Engineer: The target is a YCII-related domain-containing protein: MAWFIKTETFRWPHSQLLPHLRAHHRWVERLRGEGVVISSGYLVDDESRPGGGGLLLLQAEDHAAAEALVRQDPMVLSGGVDWRLQGWKPAVGDLGVH

The starting antibody Fv, numbered sequentially along each chain, is: VH: EVQLVESGGGLVKPGGSLRLSCAASGFTLSDYVMHWVRQAPGKGLEWVSSIVWIVGNRYYADSVKGRFTISRDNSGNSLFLQMNSLRVEDTAVYYCARTTSYFENDRLVIKFGNWGQGTLVTVSS VL: QSVLTQTPSASGTPGQRVTISCSGSRSNIDRNYLYWFQQFPGAAPQLLIYRADKRHSGVPARFSGSKSDTSASLAISGLRSEDEAHYYCAAFDRTRNTTVFGGGTKVTVL

Predicted starting complex, target first:
């Protein structure tokens, strides 16, 4: 198993993305309930305000498997975000992200 | 129609190896959580192993960890259990099973809806 | 020894109500991941109840599930001879990060 980071930037106004964000949170909740190692969060500015993007941290067998899962993300399916998927090799530290 | 068909059971000596297969039809196996569950003769059910969605996280019962390996072939839509260093207490009928999930009124529902017929593994001298 | 504890047997005459219990812990008795299975001799288990009290498709209304603190129950009202089987509870255990099963209850119809 390897780690992957999916980052996204909103193309659409937050109000237009809101139903897709709700669907995304349900999707992540379902995945976690079934044993997928995954965490979702907002990217924020210097004042901890949401800055029009998100980050998804997940485990998968390989990049192709991670991409296949990410393409089911309601945010990605909406067409309302630009997104990028990268592998992450932990080098130092251990954070119990929840 | 969802179907799960196990195969590969048989008689094997202690310390030996065996590979079980589960052929899935009516659904894409990597879109679900798949499980192996076993039942020793005259005993209850025991969860053995799971593999999770396309991402492939794998989980094992302590009794089989390090000896058994769950895997799948997505192109062949099949689940496998490689069993090494077999012991007499591994004697059981082995079932493959699928769980499904969905939201009902904002509540997550997860259910074990589908089971195969089982394949018998006998570990005996 | 099973992580979930069930009594090994229960019996009744046709038309009676039979209740089967399943005892667990705070780490596994949770409404969202609590199941009951029926198994006939020589056959695979079949799902009866999921989410503690929801009947699977095609399961008669005489089967009902319930949960309290660290226990689950399956009740069969209007017992029929076709209900003679083994019944298993199952739950997701958060400390083991796995599904655990009860030892089973054989229901006999007299």
């Amino acid at each position: 198993m390897a780690w992957f980071i999916k980052t996204e930037t909103f193309r659409w106004p937050h109000s237009q993305l809101l139903p897709h964000l709700r669907a995304h949170h349900r999707w992540v909740e379902r995945l976690r309930g079934e044993g997928v190692v995954i965490s979702s969060g907002y990217l924020v500015d210097d004042e901890s305000r949401p800055g029009g993007g998100g980050l998804l941290l997940l485990q998968a067998e390989d990049h192709a498997a991670a991409e296949a899962l990410v393409r089911q993300d309601p945010m990605v399916l909406s067409g309302g975000v630009d997104w990028r998927l990268q592998g992450w090799k932990p080098a130092v530290g251990d954070l119990g992200v929840h | 129609e969802v179907q799960l068909v196990e195969s590969g059971g048989g008689l094997v000596k202690p310390g030996g190896s065996l590979r079980l297969s589960c052929a899935a039809s009516g659904f894409t196996l990597s879109d679900y959580v798949m499980h192996w569950v076993r039942q020793a003769p005259g005993k209850g059910l025991e969860w053995v192993s799971s593999i999770v969605w396309i991402v492939g996280n794998r989980y094992y019962a302590d009794s089989v960890k390090g000896r058994f390996t769950i895997s799948r072939d997505n192109s062949g839509n099949s689940l496998f259990l490689q069993m090494n260093s077999l012991r007499v207490e591994d004697t059981a009928v082995y079932y493959c099973a699928r769980t499904t999930s969905y939201f009902e009124n904002d509540r997550l529902v997860i259910k074990f809806g589908n089971w195969g017929q089982g394949t018998l593994v006998t570990v005996s001298s | 020894q099973s992580v979930l504890t069930q009594t090994p047997s229960a019996s009744g005459t046709p038309g009676q109500r039979v209740t089967i219990s399943c005892s667990g812990s705070r780490s596994n008795i949770d409404r969202n991941y609590l199941y009951w299975f029926q198994q006939f001799p020589g056959a695979a288990p079949q799902l009866l109840i999921y989410r503690a009290d929801k009947r699977h498709s095609g399961v008669p209304a005489r089967f009902s599930g319930s949960k309290s603190d660290t226990s689950a129950s399956l009740a069969i009202s209007g017992l029929r001879s076709e209900d003679e089987a083994h019944y298993y509870c199952a739950a997701f255990d958060r400390t083991r990060n796995t599904t655990v099963f009860g030892g089973g209850t054989k229901v006999t119809v007299l």

Analyst: All structures and binding effects here are model predictions, not experimental findings.

Engineer: For predicted binding to the target, is heavy-chain W53->K an upgrade or a downgrade?

Analyst: A predicted upgrade, and it becomes the parent, the design that further mutations build on. In CDR-H2, tryptophan lies against target R30, L31 and E34 and hydrogen-bonds to E34. Lysine still touches L31 and E34 but forms a salt bridge with E34. That pairing seems to outweigh having the target's positive R30 nearby.

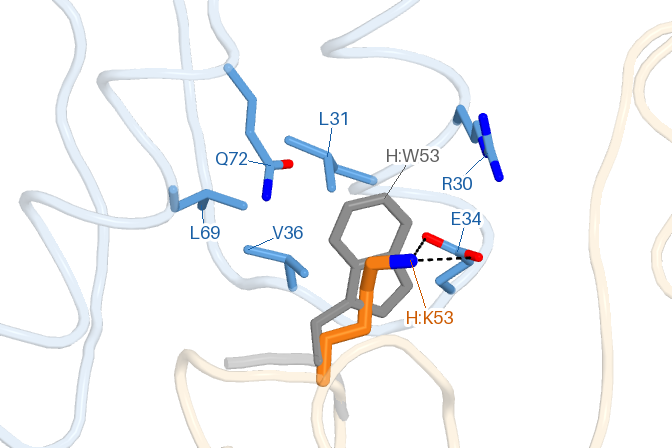
Heavy-chain W53->K beside target R30, L31 and E34, with the old side chain gray, the new one orange and the target blue. Dashes in these pictures mark polar contacts in a single prediction; the description keeps to bonds found in a majority of the models.

Engineer: Is the heavy-chain N57->L variant predicted to bind less well than the parent?

Analyst: Yes, weaker binding is predicted, so N57 stays. This CDR-H2 asparagine touches target M1 and hydrogen-bonds to Q59. Leucine's side chain cannot make that bond and settles against target V36 and A60. Contacts appear elsewhere, but heavy-chain V52, K53 and I54 each lose some packing, suggesting that asparagine helps seat the loop.

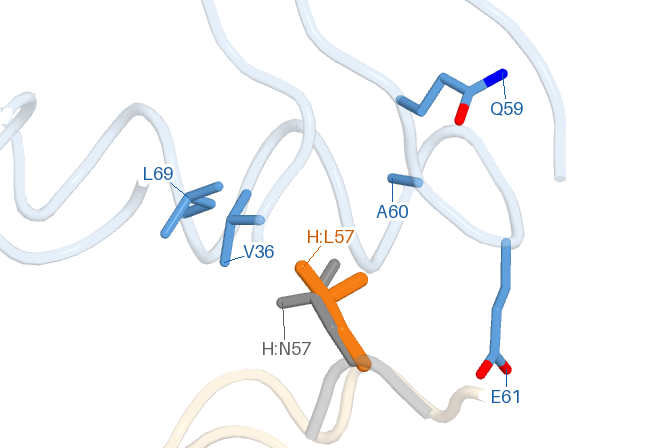
Heavy-chain N57->L near target V36, Q59 and A60, with the old binder laid onto the new pose.

Engineer: How does a variant with heavy-chain K53->W, R107->E and G113->D fare against the parent?

Analyst: It fares worse in the predictions and is dropped. Tryptophan adds packing but trades the salt bridge to target E34 for a hydrogen bond. CDR-H3 positions 107 and 113 have no stable target contact before or after. The lost bridge is a plausible cause, though this variant cannot separate the mutations.

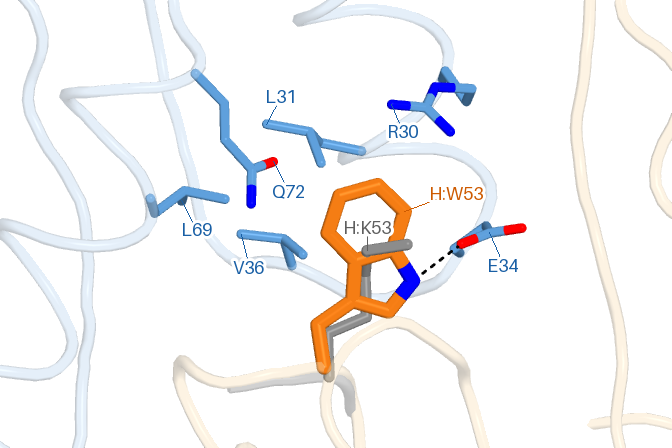
Heavy-chain K53->W with target R30, L31, E34 and L69.

Engineer: Is heavy-chain K111->L and F112->L with light-chain N32->D an upgrade or a downgrade?

Analyst: A computed upgrade, and all three pass into the parent. Neither the CDR-H3 pair nor the CDR-L1 residue steadily touches the target in either form, so the contacts do not explain the gain.

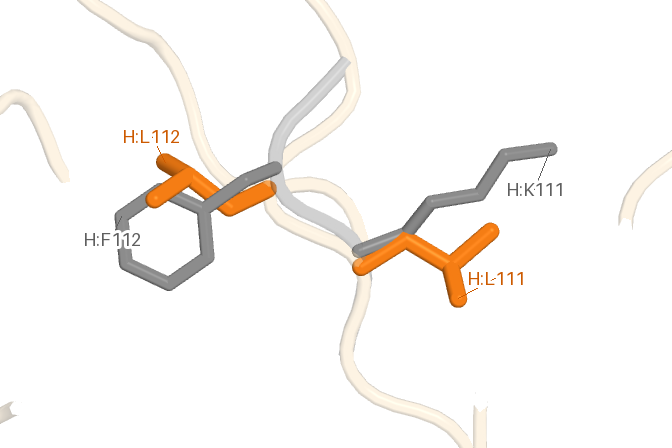
Heavy-chain K111->L and F112->L, with no target residue close enough to draw.

Engineer: Is weaker binding expected from heavy-chain V55->L, S101->A and L108->Y?

Analyst: Yes, far weaker binding is expected, and the parent stands. In the parent, CDR-H2 V55 nestles against target V36, A60 and L69. In CDR-H3, S101 hydrogen-bonds to target R30 and E34, and L108 leans on R30. The variant has no reliable pose. Losing serine's hydroxyl or crowding either packing site could be responsible.

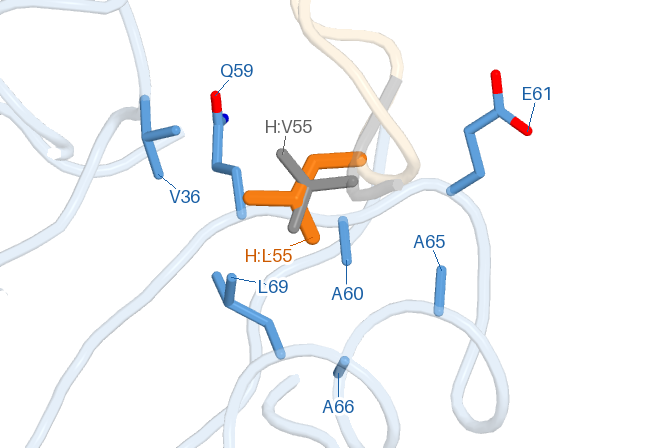
Heavy-chain V55->L among target V36, A60, E61 and L69.

Engineer: Briefly, how does heavy-chain V55->R fare on its own?

Analyst: Far worse, by prediction, so valine stays. The antibody can no longer be placed with confidence. A long, charged arginine probably fits poorly in valine's small nonpolar site, and may disturb the backbone hydrogen bond between this position and target E61.

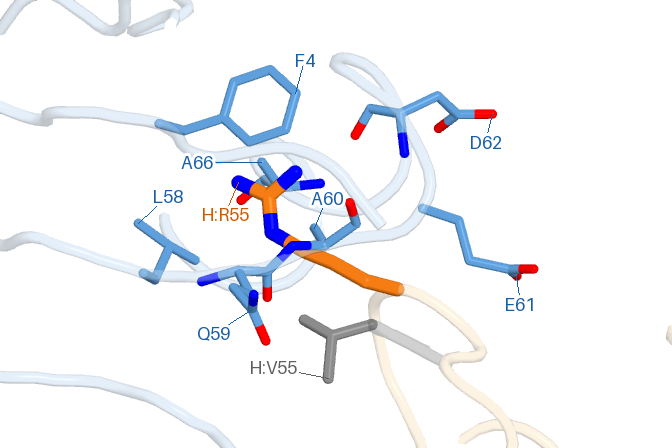
Heavy-chain V55->R near target Q59, A60 and E61, with the variant laid onto the parent's pose.

Engineer: Upgrade or downgrade for heavy-chain V52->L and D106->Y with light-chain N97->Q?

Analyst: A large predicted downgrade, and none is kept. In the parent, heavy-chain V52 rests on target G35 and V36, heavy-chain D106 forms a salt bridge with target R26, and light-chain N97 only grazes target E34 and G35. No dependable pose emerges for the variant. Extra bulk at 52 and the missing charge at 106 are both suspects.

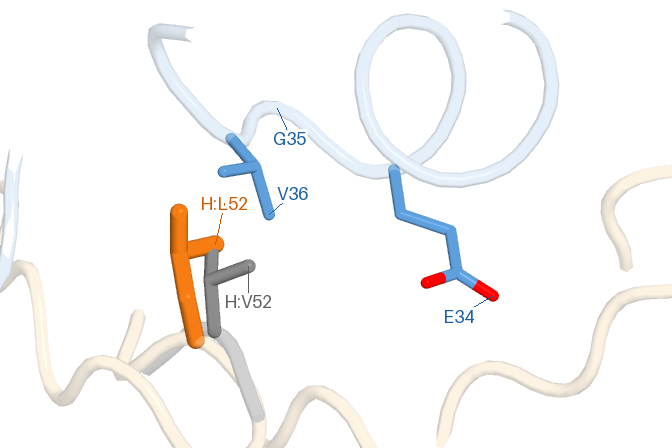
Heavy-chain V52->L next to target E34, G35 and V36.

Engineer: Would a variant with heavy-chain K53->W alone be expected to bind less well than the parent?

Analyst: Yes, weaker binding is predicted, and lysine remains. Tryptophan spreads over target R30, L31, E34 and V36 and hydrogen-bonds to E34, but cannot form lysine's salt bridge. With the mutation isolated in both directions, charge pairing appears to matter more here than broad packing.

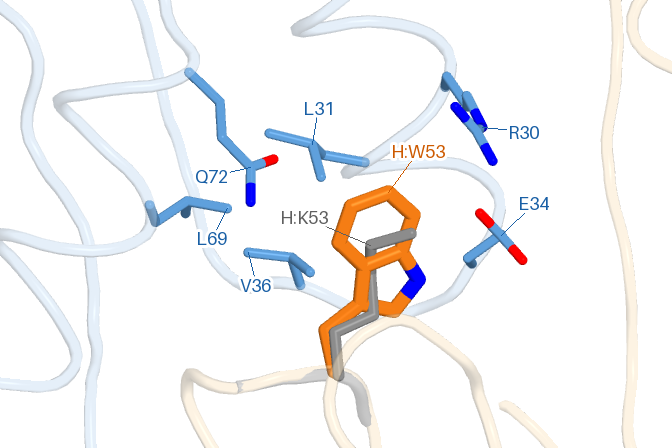
Heavy-chain K53->W alongside target R30, L31, E34 and V36.

Engineer: How does heavy-chain R58->Y and D106->Y with light-chain F92->T compare with the parent?

Analyst: It is predicted to fare much worse and is set aside. Heavy-chain R58 in CDR-H2 pairs with target E61, and D106 in CDR-H3 with target R26. Neither tyrosine holds a steady contact, and light-chain position 92 loses its faint touch on target G33. Removing the salt bridges is the likely cost, though each mutation's share is unknown.

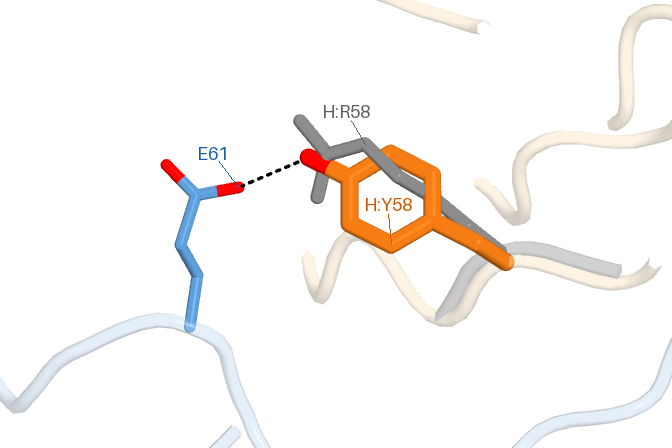
Heavy-chain R58->Y with target E61.

Engineer: Is the variant with light-chain T95->I, N97->K and T99->W an upgrade or a downgrade?

Analyst: A modelled upgrade, and it is the new parent. All three sit in CDR-L3. Where asparagine merely brushes target E34 and G35, lysine lies against G35 and hydrogen-bonds to the backbone of target R32. Carbonyls near the end of a helix generally suit a positive side chain. Positions 95 and 99 make no stable contact either way, so K97 is the likeliest contributor, but it is not isolated.

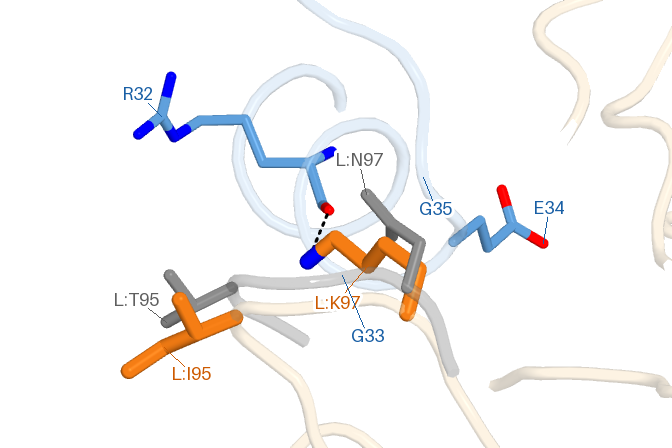
Light-chain N97->K and T95->I with target R32, G33, E34 and G35.

Engineer: Are heavy-chain V52->Y, R58->Y and L108->Q together predicted to weaken binding?

Analyst: Yes, much weaker binding is expected, and the parent is unchanged. The variant's placement is too uncertain to read contacts from. Judging from the parent, it puts a large ring where valine meets target G35 and V36, removes a charge paired with target E61, and makes the side chain against target R30 polar. Any of these could contribute.

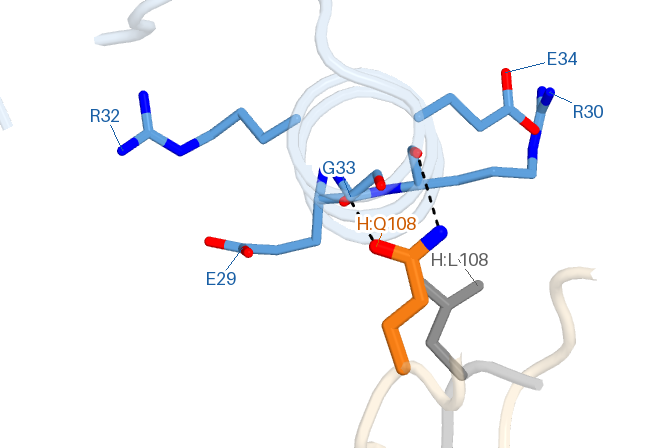
Heavy-chain L108->Q near target E29, R30 and G33.

Engineer: How does the variant with heavy-chain K53->E, Y59->K and F103->L fare?

Analyst: Far worse in the predictions, with no trustworthy pose, so it is dropped. Glutamate would face target E34 with a like charge where lysine forms a salt bridge. The variant also gives up heavy-chain Y59, which hydrogen-bonds to the backbone of target G35, and the F103 ring that covers target R26, E29 and R30. The blame cannot be divided.

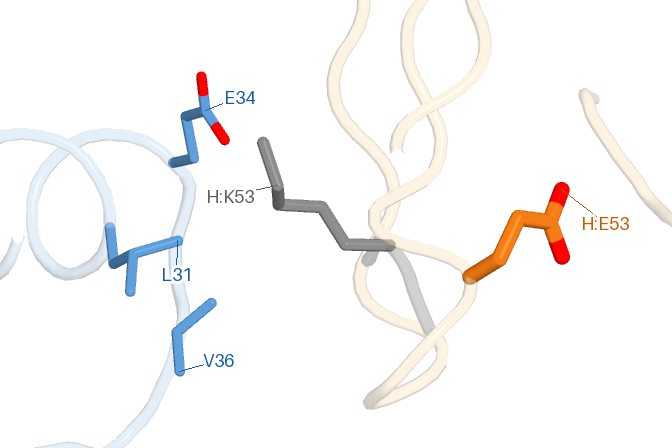
Heavy-chain K53->E beside target L31, E34 and V36.

Engineer: Is heavy-chain I54->F an upgrade or a downgrade?

Analyst: A steep computed downgrade, so isoleucine stays. It fits against A65, A68 and L69 on a target helix. Phenylalanine reaches A68 and L69 but loses A65, and neighbouring heavy-chain K53 comes away from target L31. Both side chains are hydrophobic, so shape appears to be what matters.

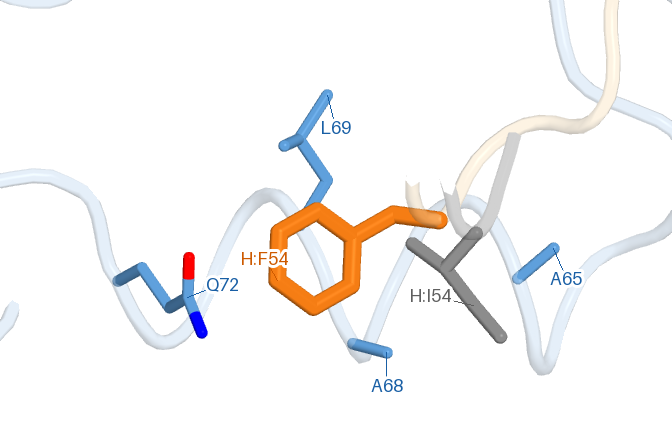
Heavy-chain I54->F with target A65, A68 and L69.

Engineer: Is weaker binding predicted for heavy-chain N57->F and S101->R with light-chain F92->I?

Analyst: Yes, far weaker binding is predicted, and the parent is retained. No pose is convincing. Phenylalanine cannot reproduce the hydrogen bond from heavy-chain N57 to target Q59, and arginine at 101 would bring bulk and positive charge beside target R30. Light-chain F92 only skims target G33 in the parent, though its mutation may matter too.

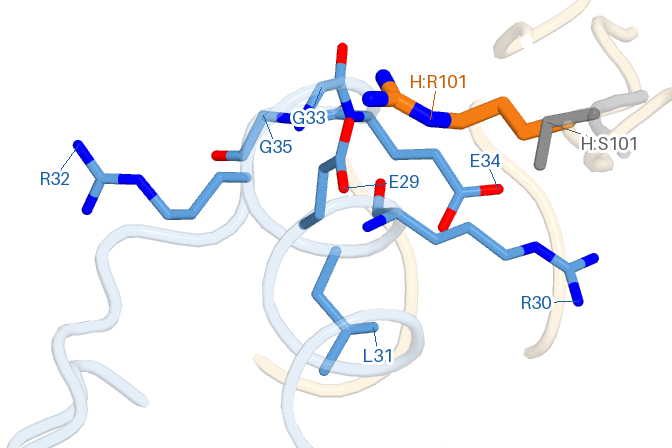
Heavy-chain S101->R near target R30 and E34, with the variant laid onto the parent's pose.

Engineer: How does heavy-chain V55->Y and F103->W with light-chain F92->L fare beside the parent?

Analyst: It is modelled to fare much worse and is not kept. Tyrosine preserves the backbone bond to target E61 but exchanges contact with A60 for L31. Meanwhile heavy-chain V52, K53 and I54 lose target V36, L31 and A65, respectively, as though the ring displaces CDR-H2. Heavy-chain position 103 also loses target R30, and light-chain 92 no longer grazes G33, so tyrosine may not be the sole cause.

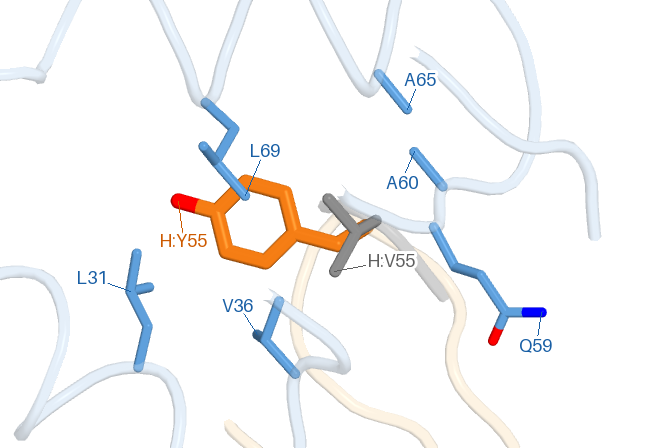
Heavy-chain V55->Y among target L31, V36, A60 and L69.

Engineer: Is heavy-chain V33->F, G56->E and Y59->S an upgrade or a downgrade?

Analyst: A large predicted downgrade, leaving the parent in place. There, V33 in CDR-H1 touches target E34, G56 in CDR-H2 brushes target M1 and E61, and Y59 holds target G35. The variant cannot be positioned reliably. Crowding at 33, repulsion from E61 at 56 and lost reach at 59 are all possible reasons.

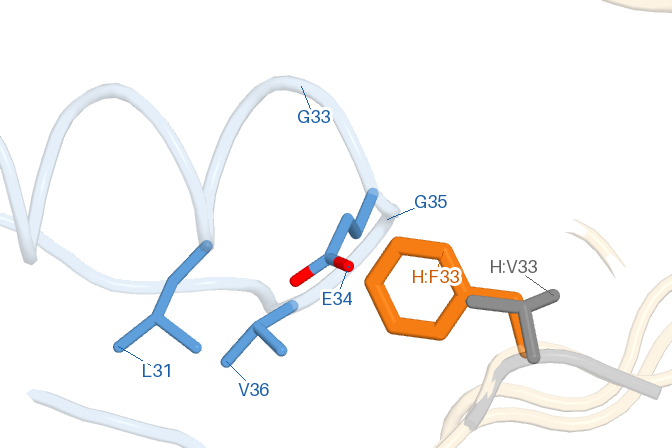
Heavy-chain V33->F near target G33, E34 and G35, with the variant laid onto the parent's pose.

Engineer: Which design is best overall?

Analyst: The one carrying heavy-chain W53->K, K111->L and F112->L with light-chain N32->D, T95->I, N97->K and T99->W. It is predicted to bind far better than the starting antibody, and its interface is modelled with confidence.

Its sequence is: VH: EVQLVESGGGLVKPGGSLRLSCAASGFTLSDYVMHWVRQAPGKGLEWVSSIVKIVGNRYYADSVKGRFTISRDNSGNSLFLQMNSLRVEDTAVYYCARTTSYFENDRLVILLGNWGQGTLVTVSS VL: QSVLTQTPSASGTPGQRVTISCSGSRSNIDRDYLYWFQQFPGAAPQLLIYRADKRHSGVPARFSGSKSDTSASLAISGLRSEDEAHYYCAAFDRIRKTWVFGGGTKVTVL

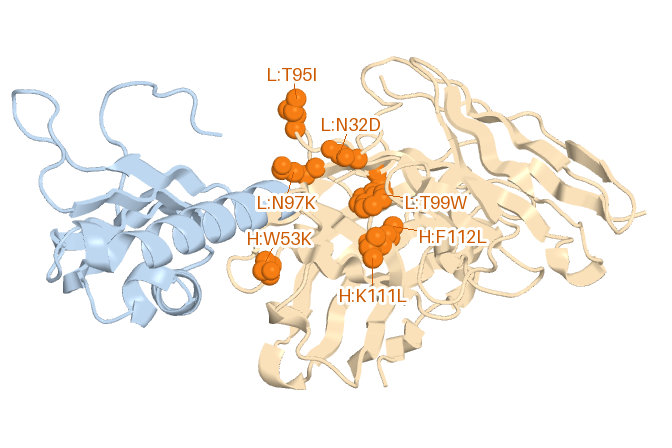
The whole final complex, with the target pale blue, the binder pale orange and the side chains that differ from the start as orange spheres.

Engineer: What does this target want from a binder?

Analyst: The predictions favor matched charges around a closely fitting CDR-H2. Target E34 takes a salt bridge from heavy-chain K53, which is preferred over tryptophan, along with a hydrogen bond from S101 and packing from V33. Target E61 pairs with heavy-chain R58 and framework R72, and target R26 with heavy-chain D106.

The target's nonpolar surface at V36, A60, A65, A68 and L69 suits the compact, branched heavy-chain V52, I54 and V55. Heavy-chain F103 and L108 lie along the target helix around R30. Hydrogen bonds complete the fit: heavy-chain N57 to target Q59, heavy-chain Y59 to the backbone of target G35, and light-chain K97 to the backbone of target R32.

Single mutations argue against phenylalanine at heavy-chain 54, arginine at 55 and leucine at 57. Combined mutations suggest, less directly, avoiding the loss of salt bridges and any extra bulk at heavy-chain 33, 52, 55 or 101. The predictions leave more room for change at the edge of the interface in CDR-L3 and at some positions away from the target.